The target is a SnoaL-like polyketide cyclase from Haloferacaceae: MRESKEGRMAISRQDFTRVWEQRDVEAVRDIYAADFCGHGFPVPKTIGRAQYRRVVELFQTAFPDCEIELEEMYADDEFVYASWQFNGTHTGTVAGIPPSGADVSFSGHGRHRHERGEVVEVWLDAEWASILRQIGRGYLGTVPGVPS

The starting binder is an antibody Fv with heavy and light variable domains: VH: QVQLTESGPGLVAPSQSLSITCTVSGFSLTSSFVHWVRQPPGKGLEWLVVITRRGSIFYNSALKSRLSISKDNSKSQVFLKMNSLQTDDTAMYYCARDLVMDYWGQGTTLTVSS VL: DIELTQSPATLSVTPGDSVSLSCRASQSIHKSLHWYQQKSHESPRLLIKYASTLESGIPSRFSGSGSGTDFTLSINSVETEDFGMYFCQQNDAGIWTFGGGTKLEIK

The two are predicted to dock like this:
Amino acid sequence: MRESKEGRMAISRQDFTRVWEQRDVEAVRDIYAADFCGHGFPVPKTIGRAQYRRVVELFQTAFPDCEIELEEMYADDEFVYASWQFNGTHTGTVAGIPPSGADVSFSGHGRHRHERGEVVEVWLDAEWASILRQIGRGYLGTVPGVPS
Amino acid sequence: QVQLTESGPGLVAPSQSLSITCTVSGFSLTSSFVHWVRQPPGKGLEWLVVITRRGSIFYNSALKSRLSISKDNSKSQVFLKMNSLQTDDTAMYYCARDLVMDYWGQGTTLTVSS
Amino acid sequence: DIELTQSPATLSVTPGDSVSLSCRASQSIHKSLHWYQQKSHESPRLLIKYASTLESGIPSRFSGSGSGTDFTLSINSVETEDFGMYFCQQNDAGIWTFGGGTKLEIK
Repeated sequence: MRESKEGRMAISRQDFTRVWEQRDVEAVRDIYAADFCGHGFPVPKTIGRAQYRRVVELFQTAFPDCEIELEEMYADDEFVYASWQFNGTHTGTVAGIPPSGADVSFSGHGRHRHERGEVVEVWLDAEWASILRQIGRGYLGTVPGVPS
Repeated sequence: QVQLTESGPGLVAPSQSLSITCTVSGFSLTSSFVHWVRQPPGKGLEWLVVITRRGSIFYNSALKSRLSISKDNSKSQVFLKMNSLQTDDTAMYYCARDLVMDYWGQGTTLTVSS
Repeated sequence: DIELTQSPATLSVTPGDSVSLSCRASQSIHKSLHWYQQKSHESPRLLIKYASTLESGIPSRFSGSGSGTDFTLSINSVETEDFGMYFCQQNDAGIWTFGGGTKLEIK
């Protein structure tokens, strides 16, 4: 069964609204297929649905005030495409790095494949390295004698 | 030089609301966090709330229903409101700067008494 | 919620003694532990940030150590101006929590 472009975009939009805006991490099981495969996430190799939920939890723990602003979404016959902006304040520990208070902002782009009303595959391209640079600058502002 | 100065009503009756202001100088509210912390007489410090550089707010969960915080970046002022005051809200109220509270105001005393 | 337990509640010493104050967290806070001093009738003053980093202007007789759940503030050769209250504070997970304090007083 083929979903329409509008139907597939609506499913992908639920990730932004339910998982990220509403902090409903349980919604991952509704939106993503059990055999989901994610590429380009800030972890080694590809990730499955359970690992995606842990990535969401990692970001929401490190940046409890985070917001993802959906900038643009469109679809062709195969994929849904989304571009977005992440914003947050580093007020929780991430990967052993204590809160720095840094404002973190970065952009990303995702390509989503759907089957039977679920997201089955995502290719993500985001500025992951900039997160660590922005956190590092937060610490430099607290060191005596270092210009900020 | 960095300064924070609290101002408030001093004495308030039970069930009324507290409104106190933190006026800052020597730094911008767009570059710093501002916390409110209180200390009952002879007791320890209790964190209440923080407003971040971008205006995000984190609350002490036990007090969240009674607190509101806002700021006016152009006036260099942070405002705390606390509703439904009781006698155990009697304390010194401080504002403090940044993620790790490196500068503190002198505090303003609130007494809640009939 | 994360609780911080400070011990002892009161520590009575003679100037010149070296002392250690303990702060224990109910769960790991990694190195997100900071120490404050509050002298009588004064506002708190930041001493140590991130467990062991001495704040600018704080005398070198103060030092901090620890990570995870167990943290120590040490004062080498206590001076008369050091008497007062000492608080630990954590700031992980968008929550700021103070310990109950240790009173350092003259014997």

The site centers on target residues 87 to 103, where two strand segments flank a loop carrying T91, T93, P98, P99 and S100. Nearby lie target P64 and D65 and the helical residues Y139 and T142. Threonines, prolines and exposed backbone make up much of this surface, while target D65 and D103 add negative charge. Numbering is sequential along each chain, and antibody residues are labeled heavy or light.

In the starting complex, heavy F33 rests against target T89, T91 and G101, heavy R53 forms a salt bridge with target D103, and heavy S56 hydrogen bonds to target D65. Light Y50 lies against target P98 and Y139, and light residues 92 to 94 hydrogen bond to target T91 and T93. All structures and binding outcomes here are computed predictions, not measurements. Each variant is built from and compared with the incumbent, the best design so far.

The first variant makes two mutations in CDR-H3, heavy D98H/L99V, and predicted affinity increases. Heavy D98 has no lasting contact with the target, whereas the histidine packs against target T142. Heavy L99 covers target P99, S100 and G101, and the shorter valine keeps the latter two. Trading an unpaired charge for a ring that reaches the target may help, as may a β-branched residue that stiffens the loop, but the two effects cannot be separated. Both mutations are carried forward in the new incumbent.

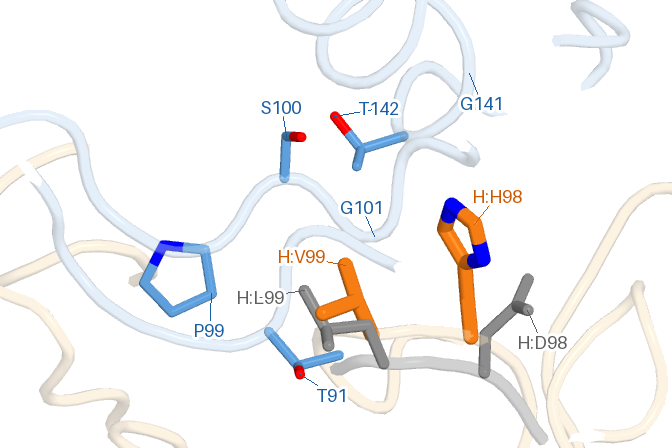
Heavy D98H/L99V is shown near target P99, S100, G101 and T142, with old side chains in gray, new ones in orange and target residues in blue. In every panel, a dashed line is a polar contact in that particular model; only those that persist from model to model count as bonds in the text.

Heavy D102K, a charge reversal at the end of CDR-H3, is predicted to be harmful. The aspartate only grazes target T142, and the lysine finds no steady partner. So small a contact hardly explains the result, and the aspartate may instead help shape the base of the loop. Heavy D102 stays.

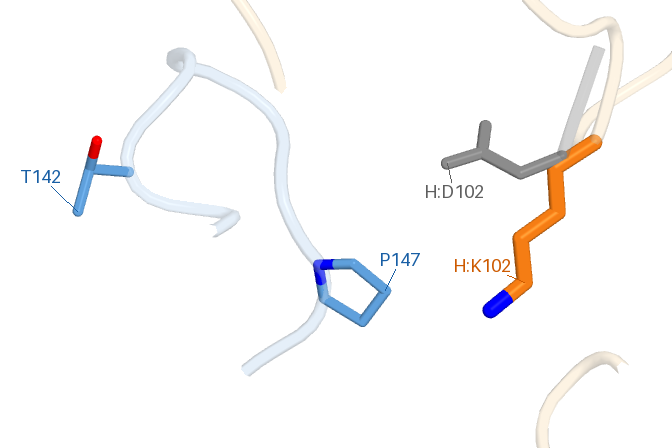
Heavy D102K is shown with target T142 and P147.

With heavy F33I/H98D, predicted affinity decreases. In CDR-H1, the phenylalanine ring spans target T89, T91 and G101, while isoleucine merely brushes G101. Restoring aspartate at heavy position 98 also gives up the packing against target T142. Each mutation removes a ring from the target surface, so either or both could be responsible, and neither is kept.

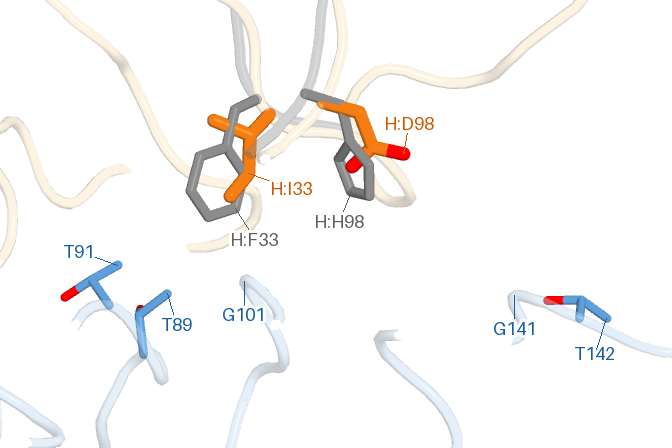
Heavy F33I/H98D is shown with target T89, T91, G101 and T142.

The pair heavy F33Y/R54K is predicted to destabilize the complex severely. In the incumbent, heavy F33 occupies its threonine and glycine patch, and heavy R54 in CDR-H2 lies against target N87 and D103. The variant cannot be placed reliably on the target, so its contacts are unknown. Tyrosine adds a hydroxyl, and lysine keeps the charge without arginine's flat guanidinium group, but this variant alone cannot show which change matters. The incumbent stands.

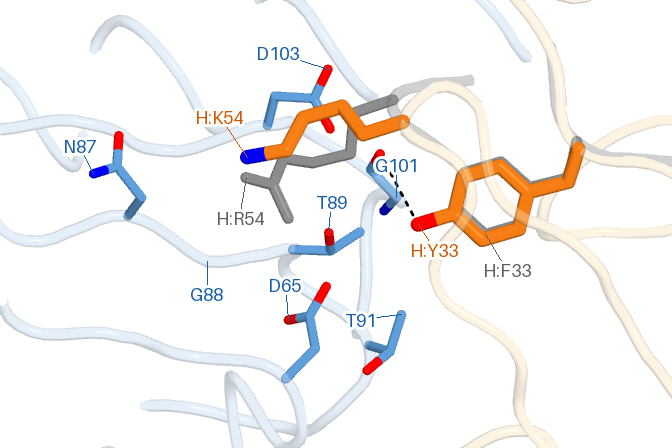
Heavy F33Y/R54K is shown with target N87, T89, T91, G101 and D103.

In CDR-L3, light N91H lowers predicted affinity. The asparagine makes glancing contact with target T91 and P99. Histidine packs more fully against P99, and light H30 gains a contact with target G96. These added contacts do not explain the loss, although fitting a larger residue here might strain a loop that hydrogen bonds to the target. Light N91 is retained.

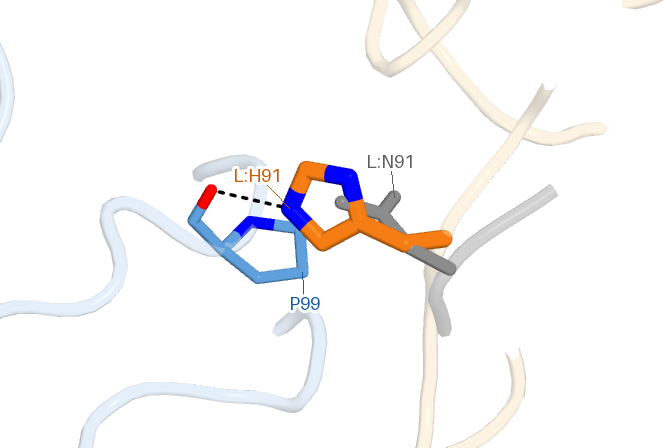
Light N91H is shown beside target P99.

Its neighbor is changed in light D92L, which is predicted to be very harmful. The aspartate hydrogen bonds to both the backbone and the side chain of target T93. With leucine, no dependable binding arrangement emerges. Leucine has a similar branched shape, but its side chain cannot accept hydrogen bonds, which suggests that the polar attachment to target T93 helps locate the light chain. The mutation is discarded.

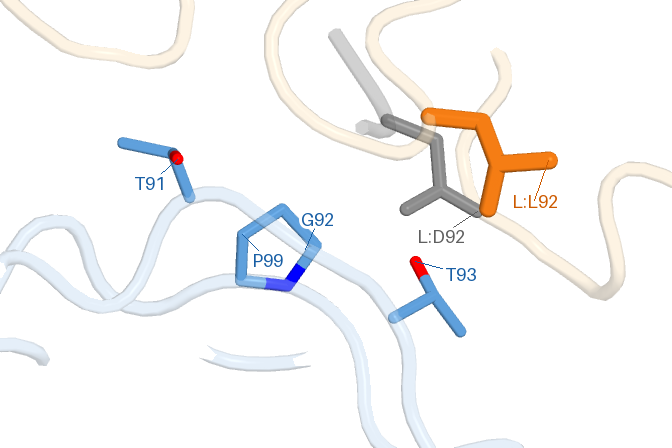
Light D92L is shown with target T91, G92, T93 and P99.

When light S32K is introduced into CDR-L1, predicted affinity decreases sharply. In the incumbent, this serine supplies another hydrogen bond to target T93. The position of the lysine variant on the target is uncertain. A long, charged side chain probably cannot reproduce the short reach of a serine hydroxyl and may crowd the target loop. Light S32 remains.

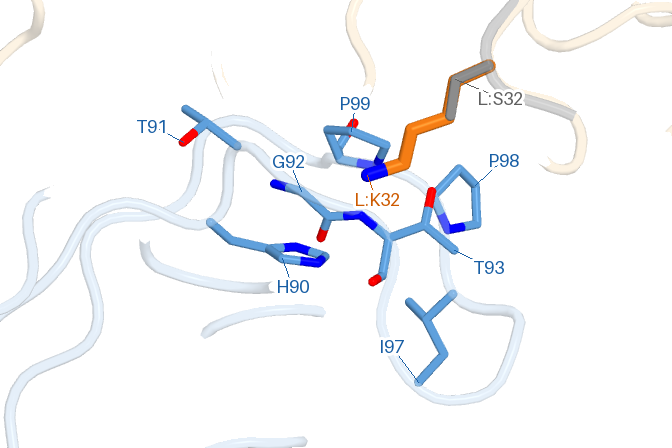
Light S32K is laid onto the incumbent's pose, with target T91, T93, I97, P98 and P99 drawn.

Heavy R97F, at the start of CDR-H3, is predicted to be harmless but to bring no clear gain. The arginine only skims target P144, and the phenylalanine makes no persistent contact. A large chemical change seems to matter little here because neither side chain does much at the interface. The incumbent keeps its arginine.

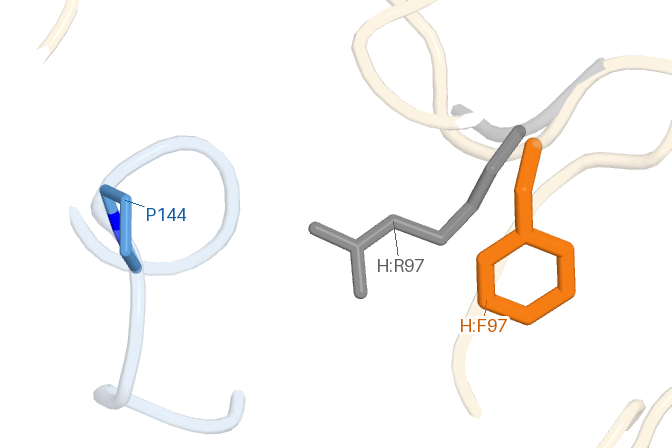
Heavy R97F is shown with target P144.

Made alone, heavy F33Y is predicted to destabilize the complex greatly. The phenylalanine packs against target T89, T91 and G101, but the tyrosine variant settles into no trustworthy orientation. One added hydroxyl is therefore enough for a large predicted loss, perhaps because the patch offers it neither room nor a suitable partner. This could account for the result with heavy F33Y/R54K, leaving the effect of the lysine unresolved. Heavy F33 is kept.

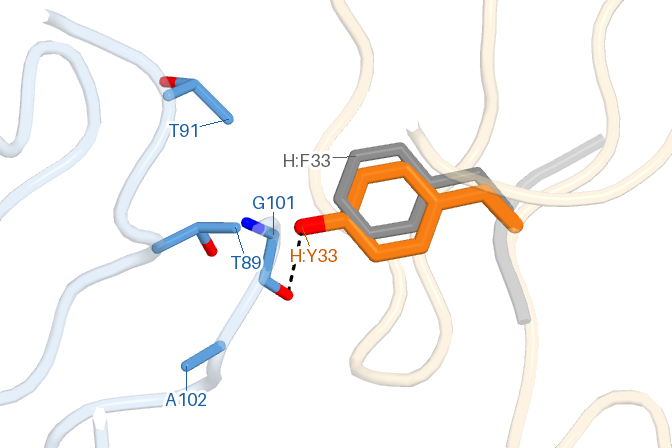
Heavy F33Y is shown with target T89, T91, G101 and A102.

Combining two CDR-H1 mutations as heavy S31T/F33Y also causes a steep decrease in predicted affinity. Heavy S31 has only a marginal contact with target S148, and the variant's complex is too uncertain to interpret. Threonine evidently does not compensate for the tyrosine, though its own effect is unknown. Neither mutation is adopted.

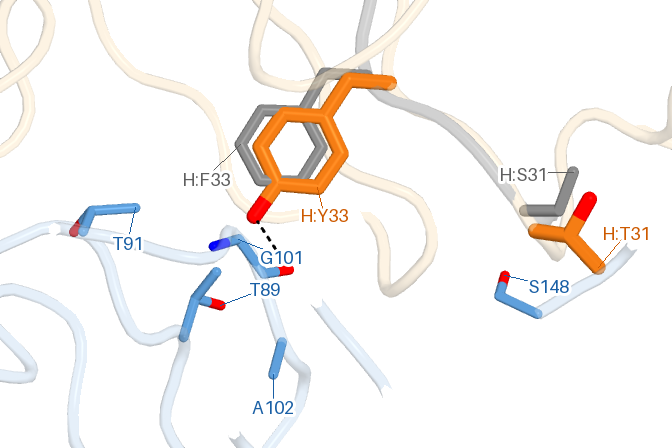
Heavy S31T/F33Y is shown with target T89, T91, G101 and S148.

Light Y50F/G94Y alters CDR-L2 and CDR-L3 together and is predicted to be strongly harmful. Phenylalanine at light position 50 still packs against target P98 and Y139 but, lacking the hydroxyl, loses the hydrogen bond to the backbone of target P99. Tyrosine at light position 94 keeps the main-chain hydrogen bond with target T91 and adds packing against target P64 and T91.

Other contacts shift as well. Heavy T52 meets target T89, and light D92 gains hydrogen bonds from its own backbone to target T93 while losing the one between its side chain and that residue's backbone. The missing hydroxyl, the loss of glycine's conformational freedom, or both may outweigh the added packing. The incumbent is unchanged.

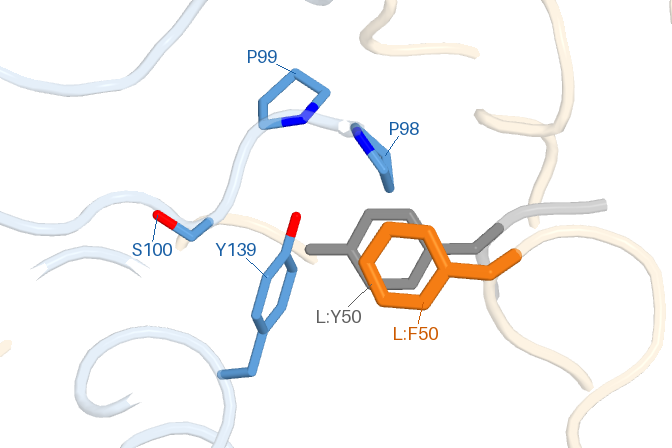
Light Y50F is shown with target P98, P99, S100 and Y139.

Light N91D/D92N swaps two adjacent side chains, and predicted affinity falls markedly. The incumbent's faint contacts from light N91 and hydrogen bonds from light D92 give way to a complex with no well-defined geometry. Net charge is preserved, so the placement of the carboxylate appears to matter. Moving it may weaken the attachment to target T93 or put a charge in an unsuitable spot near target P99. The swap is rejected.

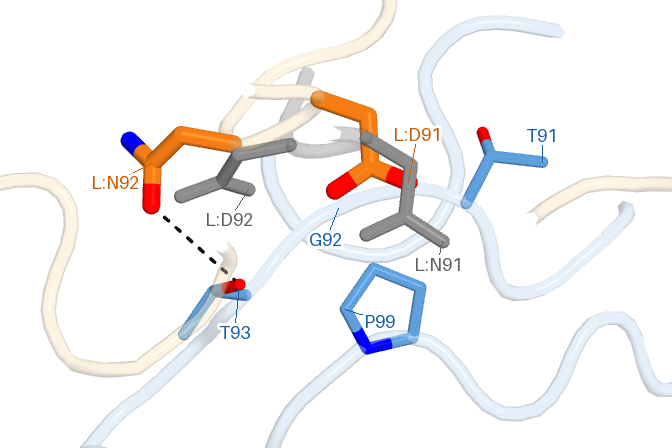
Light N91D/D92N is shown with target T91, G92, T93 and P99.

In CDR-H2, heavy S56W is predicted to destabilize the complex substantially. Serine both touches target D65 and hydrogen bonds to it, whereas tryptophan retains only the packing. A small hydroxyl suits a carboxylate, and a bulky ring probably screens the charge from water without replacing that bond. Heavy S56 stays in place.

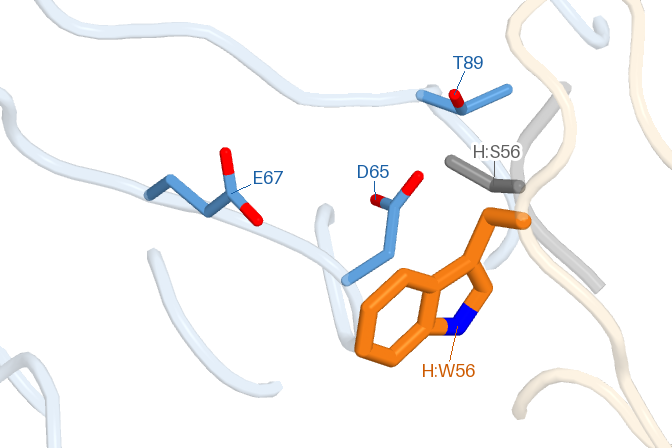
Heavy S56W is shown with target D65, E67 and T89.

Two residues along, heavy F58Y decreases predicted affinity. The phenylalanine lies against target P64, D65 and T91. Tyrosine keeps the latter two contacts and adds a hydrogen bond to T91. The new bond may not repay the cost of taking a hydroxyl out of water and accommodating a larger side chain. The tyrosine is not carried forward.

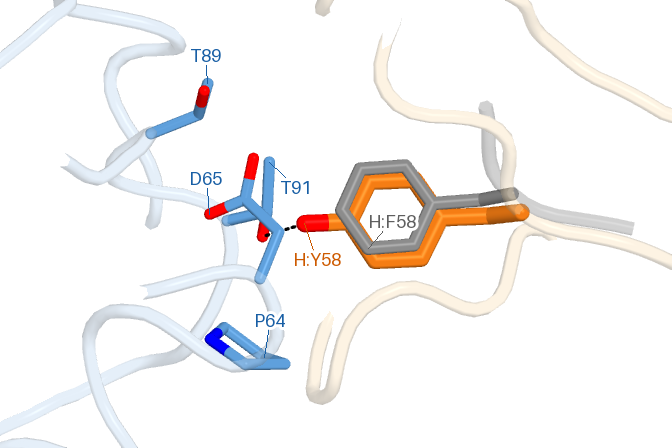
Heavy F58Y is shown with target P64, D65, T89 and T91.

At the same position, heavy F58L is predicted to be helpful. Leucine gives up the contacts with target P64 and D65 but keeps T91, against which light W96 now packs too. Since both leucine and tyrosine lose target P64, that contact is unlikely to decide the outcome. A smaller nonpolar side chain may instead let the two chains close around target T91 while leaving D65 freer for polar partners. This variant becomes the incumbent.

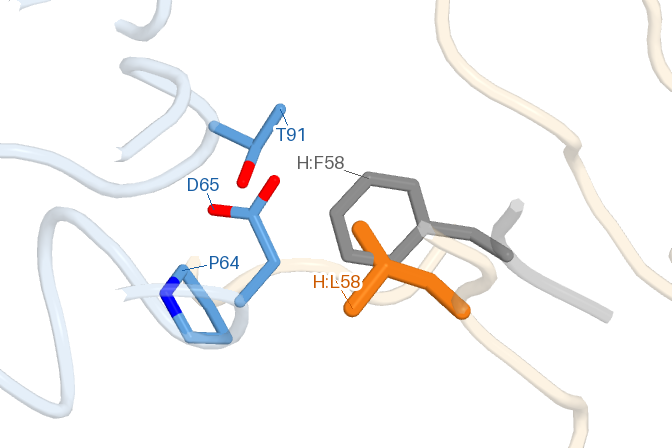
Heavy F58L is shown with target P64, D65 and T91.

The best design overall carries heavy F58L/D98H/L99V and the original light chain: VH: QVQLTESGPGLVAPSQSLSITCTVSGFSLTSSFVHWVRQPPGKGLEWLVVITRRGSILYNSALKSRLSISKDNSKSQVFLKMNSLQTDDTAMYYCARHVVMDYWGQGTTLTVSS VL: DIELTQSPATLSVTPGDSVSLSCRASQSIHKSLHWYQQKSHESPRLLIKYASTLESGIPSRFSGSGSGTDFTLSINSVETEDFGMYFCQQNDAGIWTFGGGTKLEIK

Its predicted affinity is higher than that of the starting antibody, and its interface is modeled with moderate confidence. In this complex, heavy R54 forms a salt bridge with target D65, and heavy V99 reaches target P99 as well as S100 and G101. The packing of heavy H98 against target T142 is not among the main contacts, so its contribution remains uncertain.

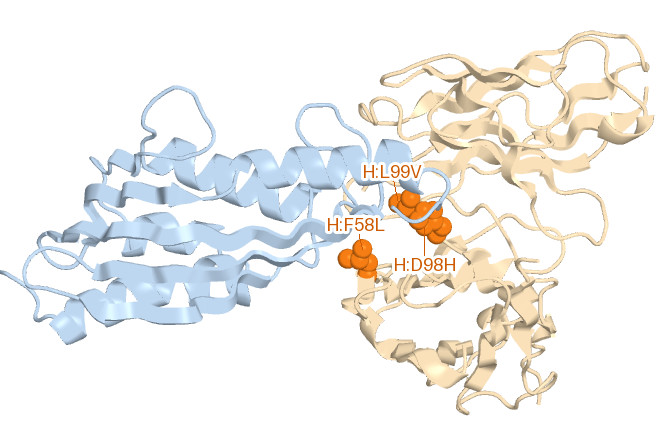
The whole final complex is shown with the target in pale blue, the binder in pale orange and the side chains of heavy F58L/D98H/L99V as orange spheres.

For this target, the predictions favor closely fitted nonpolar side chains surrounded by precisely placed polar ones. The patch formed by target T89, T91 and G101 prefers phenylalanine at heavy 33, while leucine at heavy 58 and tryptophan at light 96 share the packing against T91. Histidine and valine at heavy 98 and 99 are favored as a pair. Target T93 is best served by short hydrogen-bonding groups, aspartate at light 92 and serine at light 32. The acidic target residues D65 and D103 are met by serine at heavy 56 and arginines at heavy 53 and 54, although neither arginine is tested alone. Tyrosine at light 50 and glycine at light 94, which hydrogen bond to the target backbone, are best kept, on the evidence of their joint replacement.

The predictions disfavor a ring hydroxyl at heavy 33 or 58, bulky replacements at heavy 56, light 32 or light 91, removal or relocation of the light 92 carboxylate, and charge reversal at heavy 102. Added contacts alone do not reliably raise predicted affinity at this site, where the favored side chains fit the available space and preserve the existing hydrogen bonds.